Fitting a minibinder to a helical face of ribonucleoside-diphosphate reductase

The chemical problem at this site on a bacterial ribonucleoside-diphosphate reductase was to cover a broad helical surface, rich in leucine and alanine, while accommodating the polar and charged groups around it. The candidate was a 63-residue minibinder that laid its beta strands across those helices. All structures and outcomes described here came from prediction, and none was measured in a laboratory.

Target sequence: MSGPRELPPTRPAITHRFQVAGHKGYITVGLYEDGSPGEIFITMAKEGSTLPGLMDALAATASLALQHGTPLYALCRRLAYMHFEPSGPTDNPEIPYAHSVVDYVFRWLALRFLPEDERAAIGVAGGTKDSPSCPTCGSPLLRRNGHASCPRCGEEAVGQG

Starting binder sequence: EDNLRVYEAKRPDGSKVVILAVEIGSKIRAFTMIQDANGKLSKPIPEFIEDSDDFEKFLKERL

A model of the two together, with the target as the first chain:
């Protein structure tokens, strides 16, 4: 009955060059006719390491999820702020530090494709790297009325004390 | 509700394991990332799992 939502043979795409901790790469996003993302490619420039193969496989998995109905928000909520090496400074002022290449990619996608309320829910709307993180999963915490909670796992943060 | 699950574990040897799994009907397509304690990445291994019982065993073997 339901199969994947196929992308057209000819489709528009957006390509973005990035650098995380000196590791250069490109994000390419293939778009459905309505402008929504349907596939992601992550191409890393460094040969002879495992990172390019990992990013290819991650992108393929994310594309499969999108094509089978996972909204981009769900991907970004799960994958933004993931801590994985390499991590470090970037050349994008909207994402000045990335906790991983994965973190960079999905924060960039959130900034580019998600509406403001979804960006705020993930914690990417302001571009601040000093946002507090969930102690369980590393996701940025959301603050409401002096209360901080994790949008990924629902856990409430307590301060040190 | 979505069909993506992310599993994370830090093993006793200091390695970090992250599994991304996409549920398609009763089948699961999974991808495992492993980074050892020295930061070295293993080759990715894509996995095709036939049902949820097999997936539970897959997780136990890797997490």
């Amino acid at each position: 009955m339901s199969g994947p939502r196929e992308l057209p043979p000819t489709r528009p795409a957006i390509t973005h060059r990035f650098q995380v901790a000196g590791h250069k790469g490109y994000i390419t996003v293939g778009l459905y006719e309505d402008g929504s993302p349907g596939e992601i490619f992550i191409t890393m420039a460094k040969e002879g390491s495992t990172l390019p193969g990992l990013m290819d496989a991650l992108a393929a998995t994310a594309s499969l999820a999108l094509q089978h109905g996972t909204p981009l928000y769900a991907l970004c909520r799960r994958l933004a702020y993931m801590h994985f090496e390499p991590s470090g400074p970037t050349d994008n002022p909207e994402i000045p530090y990335a906790h991983s290449v994965v973190d960079y990619v999905f924060r960039w996608l959130a900034l580019r494709f998600l509406p403001e309320d979804e960006r705020a829910a993930i914690g990417v709307a302001g571009g601040t790297k000093d946002s507090p993180s969930c102690p369980t999963c590393g996701s940025p915490l959301l603050r409401r009325n002096g209360h901080a909670s994790c949008p990924r796992c629902g856990e409430e943060a307590v301060g040190q004390g | 509700e979505d069909n993506l699950r992310v599993y994370e574990a830090k093993r006793p040897d200091g390695s970090k394991v992250v599994i991304l799994a996409v549920e398609i009907g009763s089948k699961i397509r999974a991808f495992t990332m492993i980074q050892d304690a020295n930061g070295k990445l293993s080759k990715p291994i894509p996995e095709f799992i036939e049902d949820s019982d097999d997936f539970e065993k897959f997780l136990k073997e890797r997490l």

Each round edited the best design so far, called the parent, and compared the variant with it.

Round 1 combined V6M, L20Q and F31Y on the first three binder strands. V6 had touched the target's R78, L20 its T61 and L79, and F31 its L54, A57 and L58. With these edits, binding would probably be compromised. The variant had no reliable placement on the target. Adding polar groups to a greasy interface may have been costly, but the blame could not be assigned to one edit.

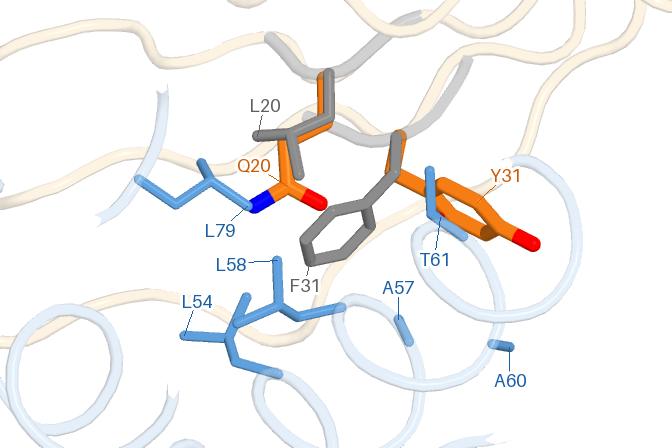
F31Y and L20Q, overlaid on the parent's pose near target L54, A57, L58, T61 and L79, with old side chains gray, new ones orange and target residues blue. Throughout, dashed lines are the polar contacts of just the one model drawn; only those that persist from model to model count as bonds in the text.

Round 2 made V22I on strand 2, where valine lay against target L64 and A65. The variant's predicted affinity sank below the parent's. Its position on the target became uncertain, hinting that there was little room for an extra carbon.

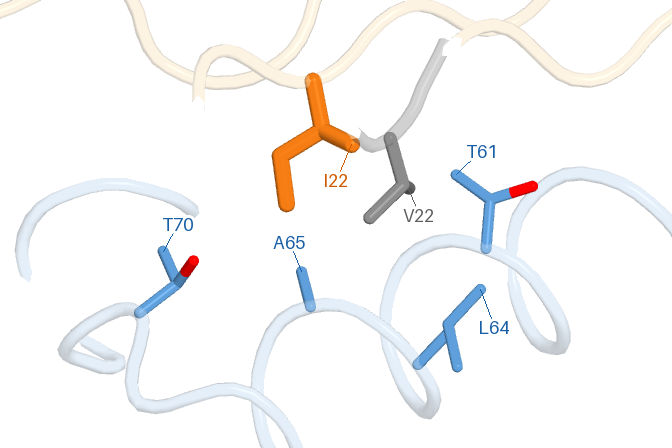
V22I beside target T61, L64, A65 and T70.

Round 3 introduced P44Y on strand 4, replacing a proline that rested on target G53, L54 and A57. The prediction was much improved binding, and the variant became the parent. The tyrosine made no consistent target contact at this stage, although the binder's F31 gained target T61 and its M33 gained L58. The benefit may have been indirect, through a change in how the sheet sat on the helix.

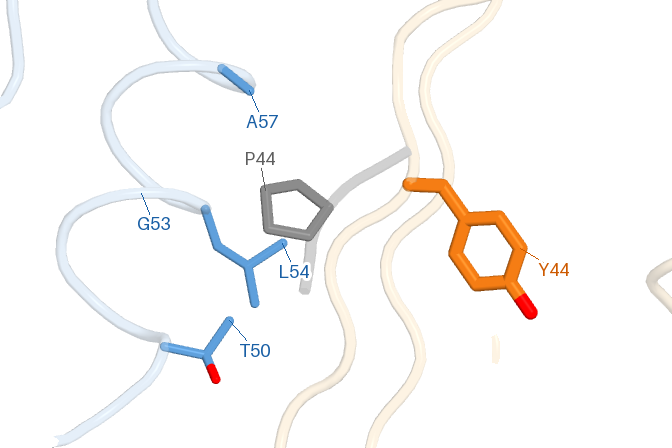
P44Y with target T50, G53, L54 and A57.

Round 4 tried L4Q on strand 1. The leucine touched target T70, L75 and R78, and its backbone hydrogen-bonded to R78. If tested, this variant would be expected to come out far behind the parent. No dependable bound structure emerged. Glutamine's amide needs hydrogen-bond partners, which this largely nonpolar niche probably could not supply.

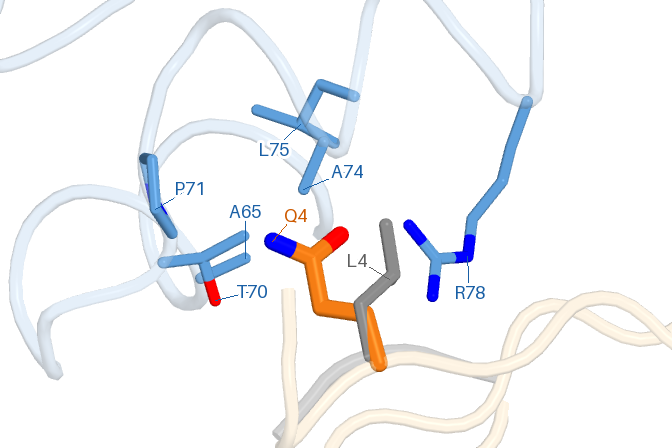
L4Q, overlaid on the parent's pose, among target A65, T70, A74, L75 and R78.

Round 5 made I24Y on strand 2, where isoleucine met target L64 and H68. The edit would probably weaken binding severely. Tyrosine kept those neighbors and binder V22 picked up target L64, but the binder's K16 left target F84, and its Q35 and L41 lost hydrogen bonds to target E85 and T50. Such distant losses suggested that the bulky ring had shifted the whole binder.

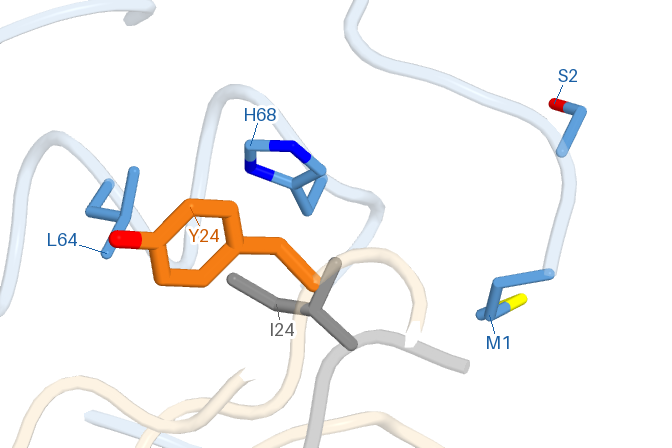
I24Y near target L64 and H68.

Round 6 changed the same contact with target L64 and H68 through I24L. Predicted affinity stayed about level, and the parent was retained. Leucine touched the same residues, suggesting that size mattered more here than branching.

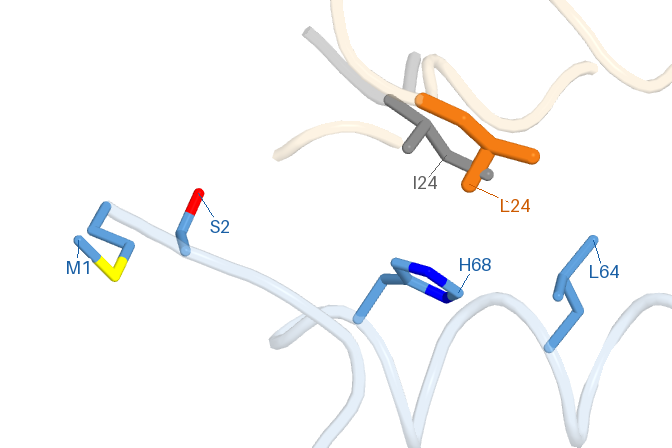
I24L near target L64 and H68.

Round 7 made M33V on strand 3, where methionine spanned target L54, L58 and F84. The computed result was poorer binding. Valine kept L54 and F84 but lost L58, probably because it lacked methionine's long, flexible reach.

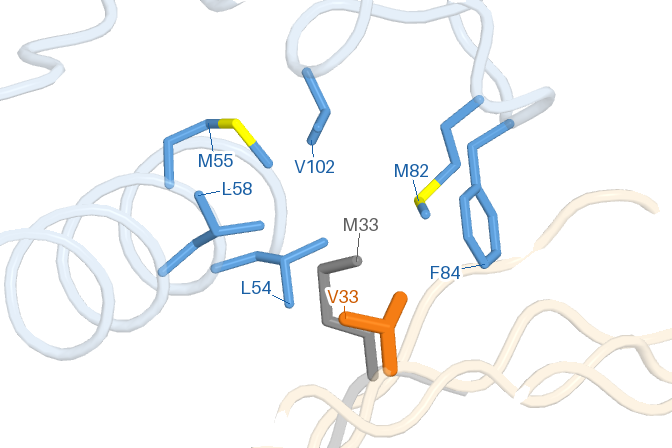
M33V facing target L54, L58, M82 and F84.

Round 8 combined F31R, Q35L and K43R. The binder's F31 covered target L54, A57, L58 and T61, while its Q35 lay on target F84 and E85 and hydrogen-bonded to the E85 backbone. Binder K43 had no regular partner. This variant was predicted to finish far behind the parent. It could not be placed with confidence. Burying a charge among leucines and removing a hydrogen-bonding amide were both plausible causes, and the round did not separate them.

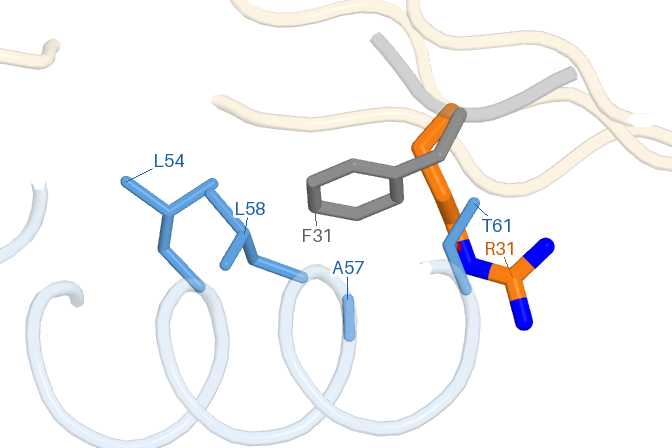
F31R opposite target L54, A57, L58 and T61.

Round 9 brought together E1D, L4F and F31L. The binder's E1 had no lasting target contact, its L4 sat against target T70, L75 and R78, and its F31 covered the patch from L54 to T61. Binding would probably be greatly improved, and all three edits were carried forward. F4 added target L79 and kept the backbone hydrogen bond, while D1 remained free. L31 touched only target A57 and L58, and binder L20 now also reached L58. A larger side chain in one place and a smaller one in another may have fitted the helices better, though no edit could take sole credit.

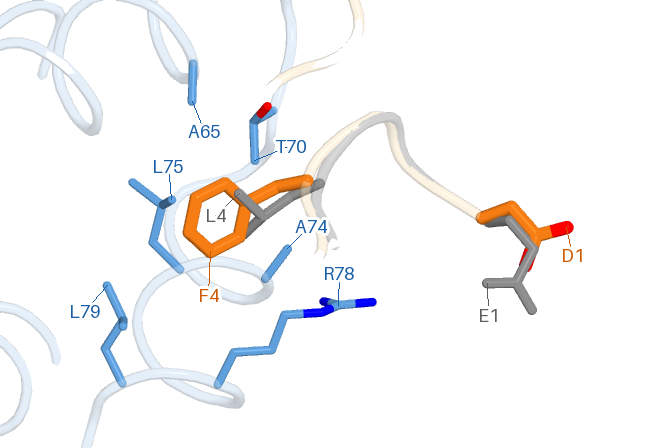
L4F and E1D, with target A65, T70, A74, L75, R78 and L79.

Round 10 made L41I in a binder loop. Leucine touched target L51, L54 and F84, and its backbone hydrogen-bonded to T50. Predicted affinity rose above the parent's, and the edit was kept. Isoleucine held no stable contact with the target, so its own contacts did not explain the gain.

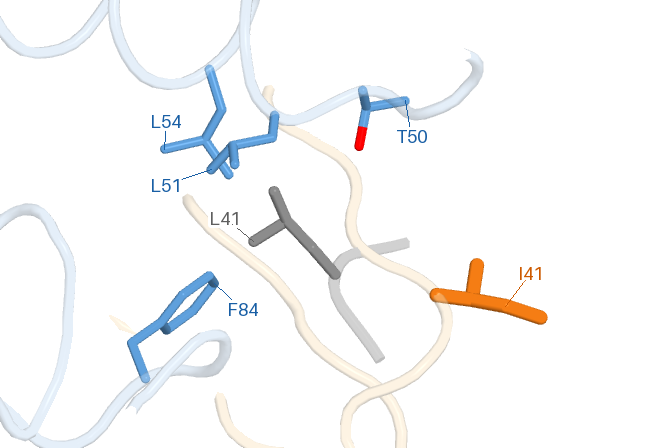
L41I near target T50, L51, L54 and F84.

Round 11 made F4L, exchanging the ring that lay on target T70, L75, R78 and L79. The prediction was poorer binding. Leucine lost L79, while binder M33 gained target M82. This single reversal indicated that phenylalanine had contributed in round 9, probably by filling its niche more fully.

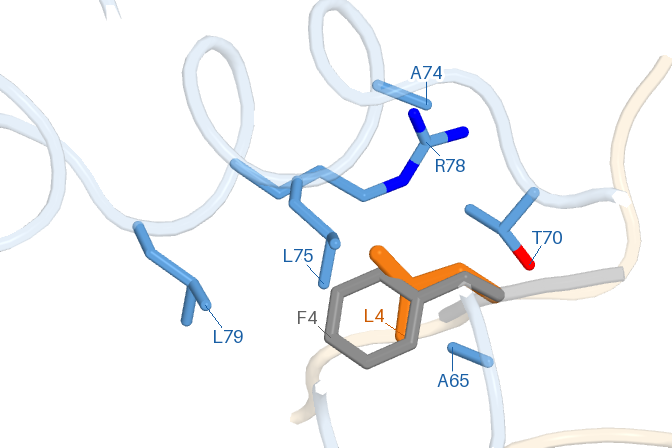
F4L among target A65, T70, A74, L75, R78 and L79.

Round 12 combined V6I, L31Q and Y44H. The binder's V6 touched target R78, its L31 touched A57 and L58, and its Y44 by now rested on G53, L54 and A57. In a test, the variant would be expected to trail the parent badly. I6 added target M82, but Q31 lost L58, H44 disengaged, and binder L20 lost target L79. The more polar replacements probably covered the helix poorly, although the edits were not tested separately.

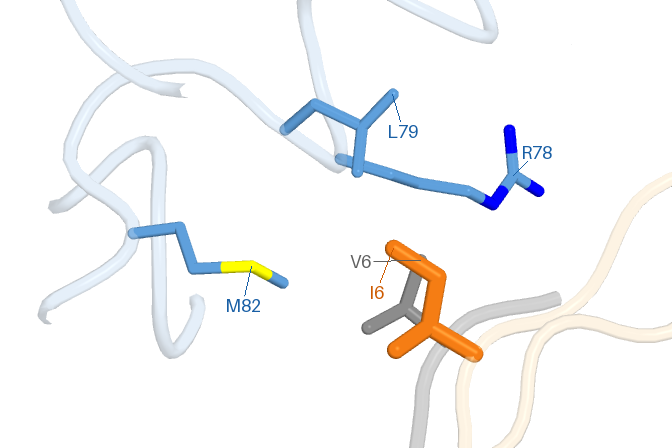
V6I beside target R78, L79 and M82.

Round 13 made V6E on strand 1, where valine lay against target R78. This edit would probably compromise binding severely. Glutamate left R78 and formed a salt bridge with target R152. Binder Q35 and G39 gained hydrogen bonds to the target backbone, but binder K16 lost its bond to target H83, and binder M33 lost target L58 and F84. The new polar contacts apparently did not repay the lost packing.

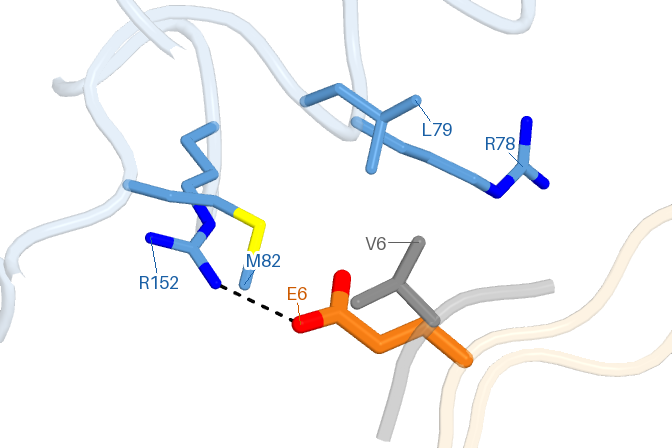
V6E with target R78, L79, M82 and R152.

Round 14 tried S42P on strand 4. The serine touched target F84, and its backbone hydrogen-bonded to T50. Affinity was predicted to stay near the parent's, so the edit was not adopted. Proline kept neither contact, which suggested that they contributed little or were compensated.

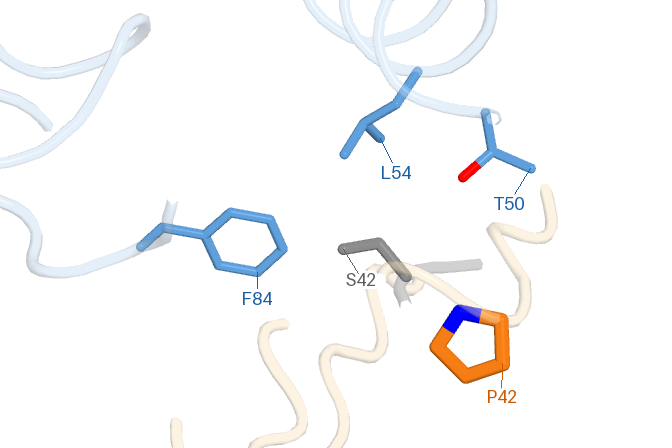
S42P near target T50, L54 and F84.

Round 15 made Y44V, replacing the ring over target G53, L54 and A57. The modelled outcome was weaker binding. Valine reached only L54. The hydrogen bonds rearranged as in round 13, binder M33 again lost target L58 and F84, and binder K16 approached the like-charged target R152. Glycine and alanine leave a shallow surface that a broad ring probably covered better than valine or the original proline.

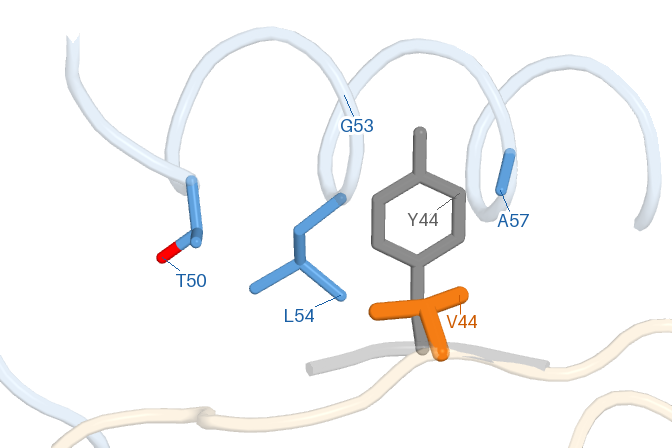
Y44V over target T50, G53, L54 and A57.

Round 16 made F4I at the contact with target T70, L75, R78 and L79. The variant was expected to come out far behind the parent. Isoleucine kept the backbone hydrogen bond and gained A74 but lost T70 and L79, and binder L20 lost target L58. Hydrophobicity alone seemed insufficient, since branching near the backbone served even less well than leucine had.

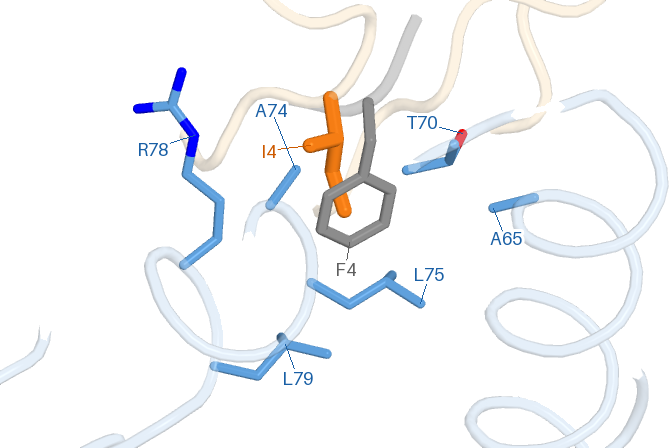
F4I among target A65, T70, A74, L75, R78 and L79.

Round 17 made R29V on strand 3, where arginine leaned on target L64. Binding would probably be little changed, and the parent stood. Valine also touched L64, implying that the contact needed hydrocarbon more than charge.

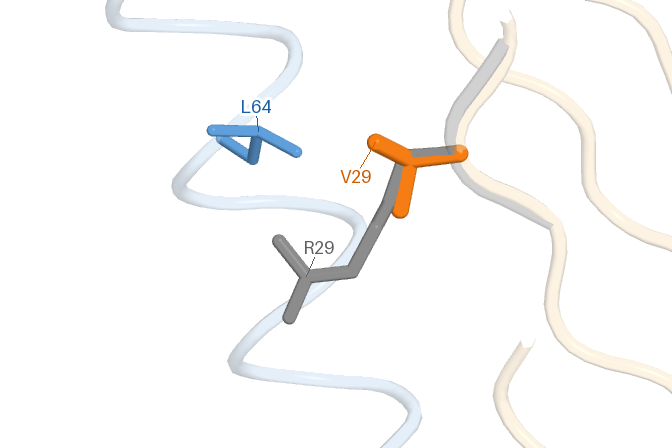
R29V beside target L64.

Round 18 combined R5E, M33V and I34L. The binder's R5 sat near the like-charged target R78, its M33 spanned L54, L58 and F84, and its I34 grazed F84. Predicted affinity fell far below the parent's. E5 formed a salt bridge with target R78, but V33 lost L58 and L34 had no settled contact. Binder G39 gained a backbone hydrogen bond to target E85, while binder Q35 lost E85 and binder K16 lost H83. Round 7 made M33V a likely contributor, but the shares of the other edits remained unknown.

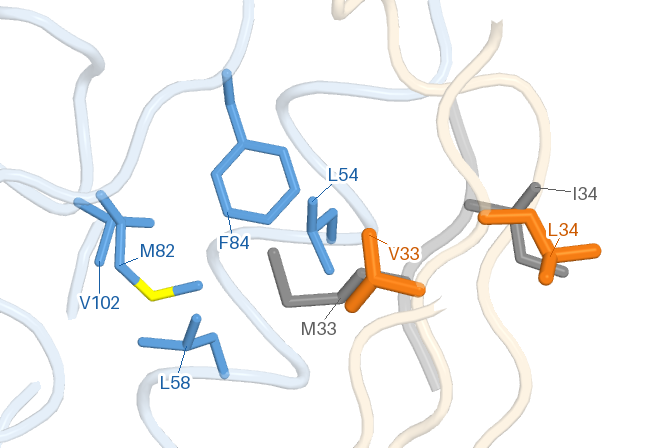
M33V and I34L near target L54, L58, M82, F84 and V102.

The best design overall came from round 10 and carried E1D, L4F, F31L, L41I and P44Y. It was predicted to bind far better than the starting design, with a confidently modelled interface.

Final binder sequence: DDNFRVYEAKRPDGSKVVILAVEIGSKIRALTMIQDANGKISKYIPEFIEDSDDFEKFLKERL

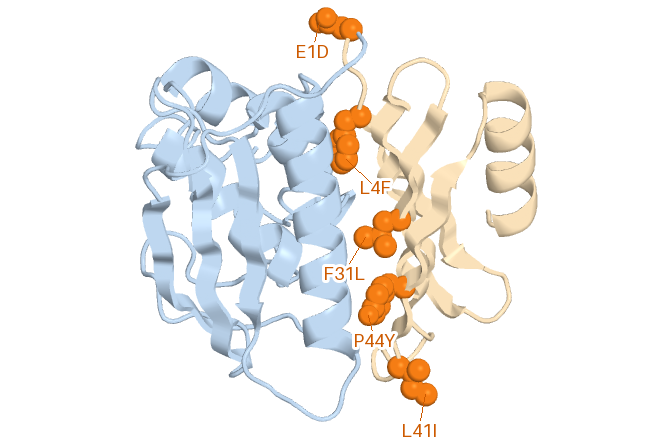
The final complex, with the target pale blue, the binder pale orange and the side chains changed from the start as orange spheres.

For this target, the predictions favored nonpolar side chains matched in shape to the helices. At binder position 4, they preferred phenylalanine against target T70, L75, R78 and L79. They also favored methionine at binder position 33 to reach target L58, and tyrosine at binder position 44 over target G53 and A57. The binder's L20 and L31 completed the central packing, with valine preferred at 6 and 22, a medium aliphatic residue at 24, and isoleucine at 41 for reasons left unclear.

Around this core, the model retained a salt bridge from binder D2 to target R78 and hydrogen bonds from binder N3, K16 and Q35 to target T70, H83 and E85, respectively. Binder positions 29 and 42 tolerated the changes tried. The predictions argued against polar or charged residues in the core, extra bulk at binder positions 22 and 24, smaller side chains at 4, 33 and 44, and salt bridges gained at the expense of packing.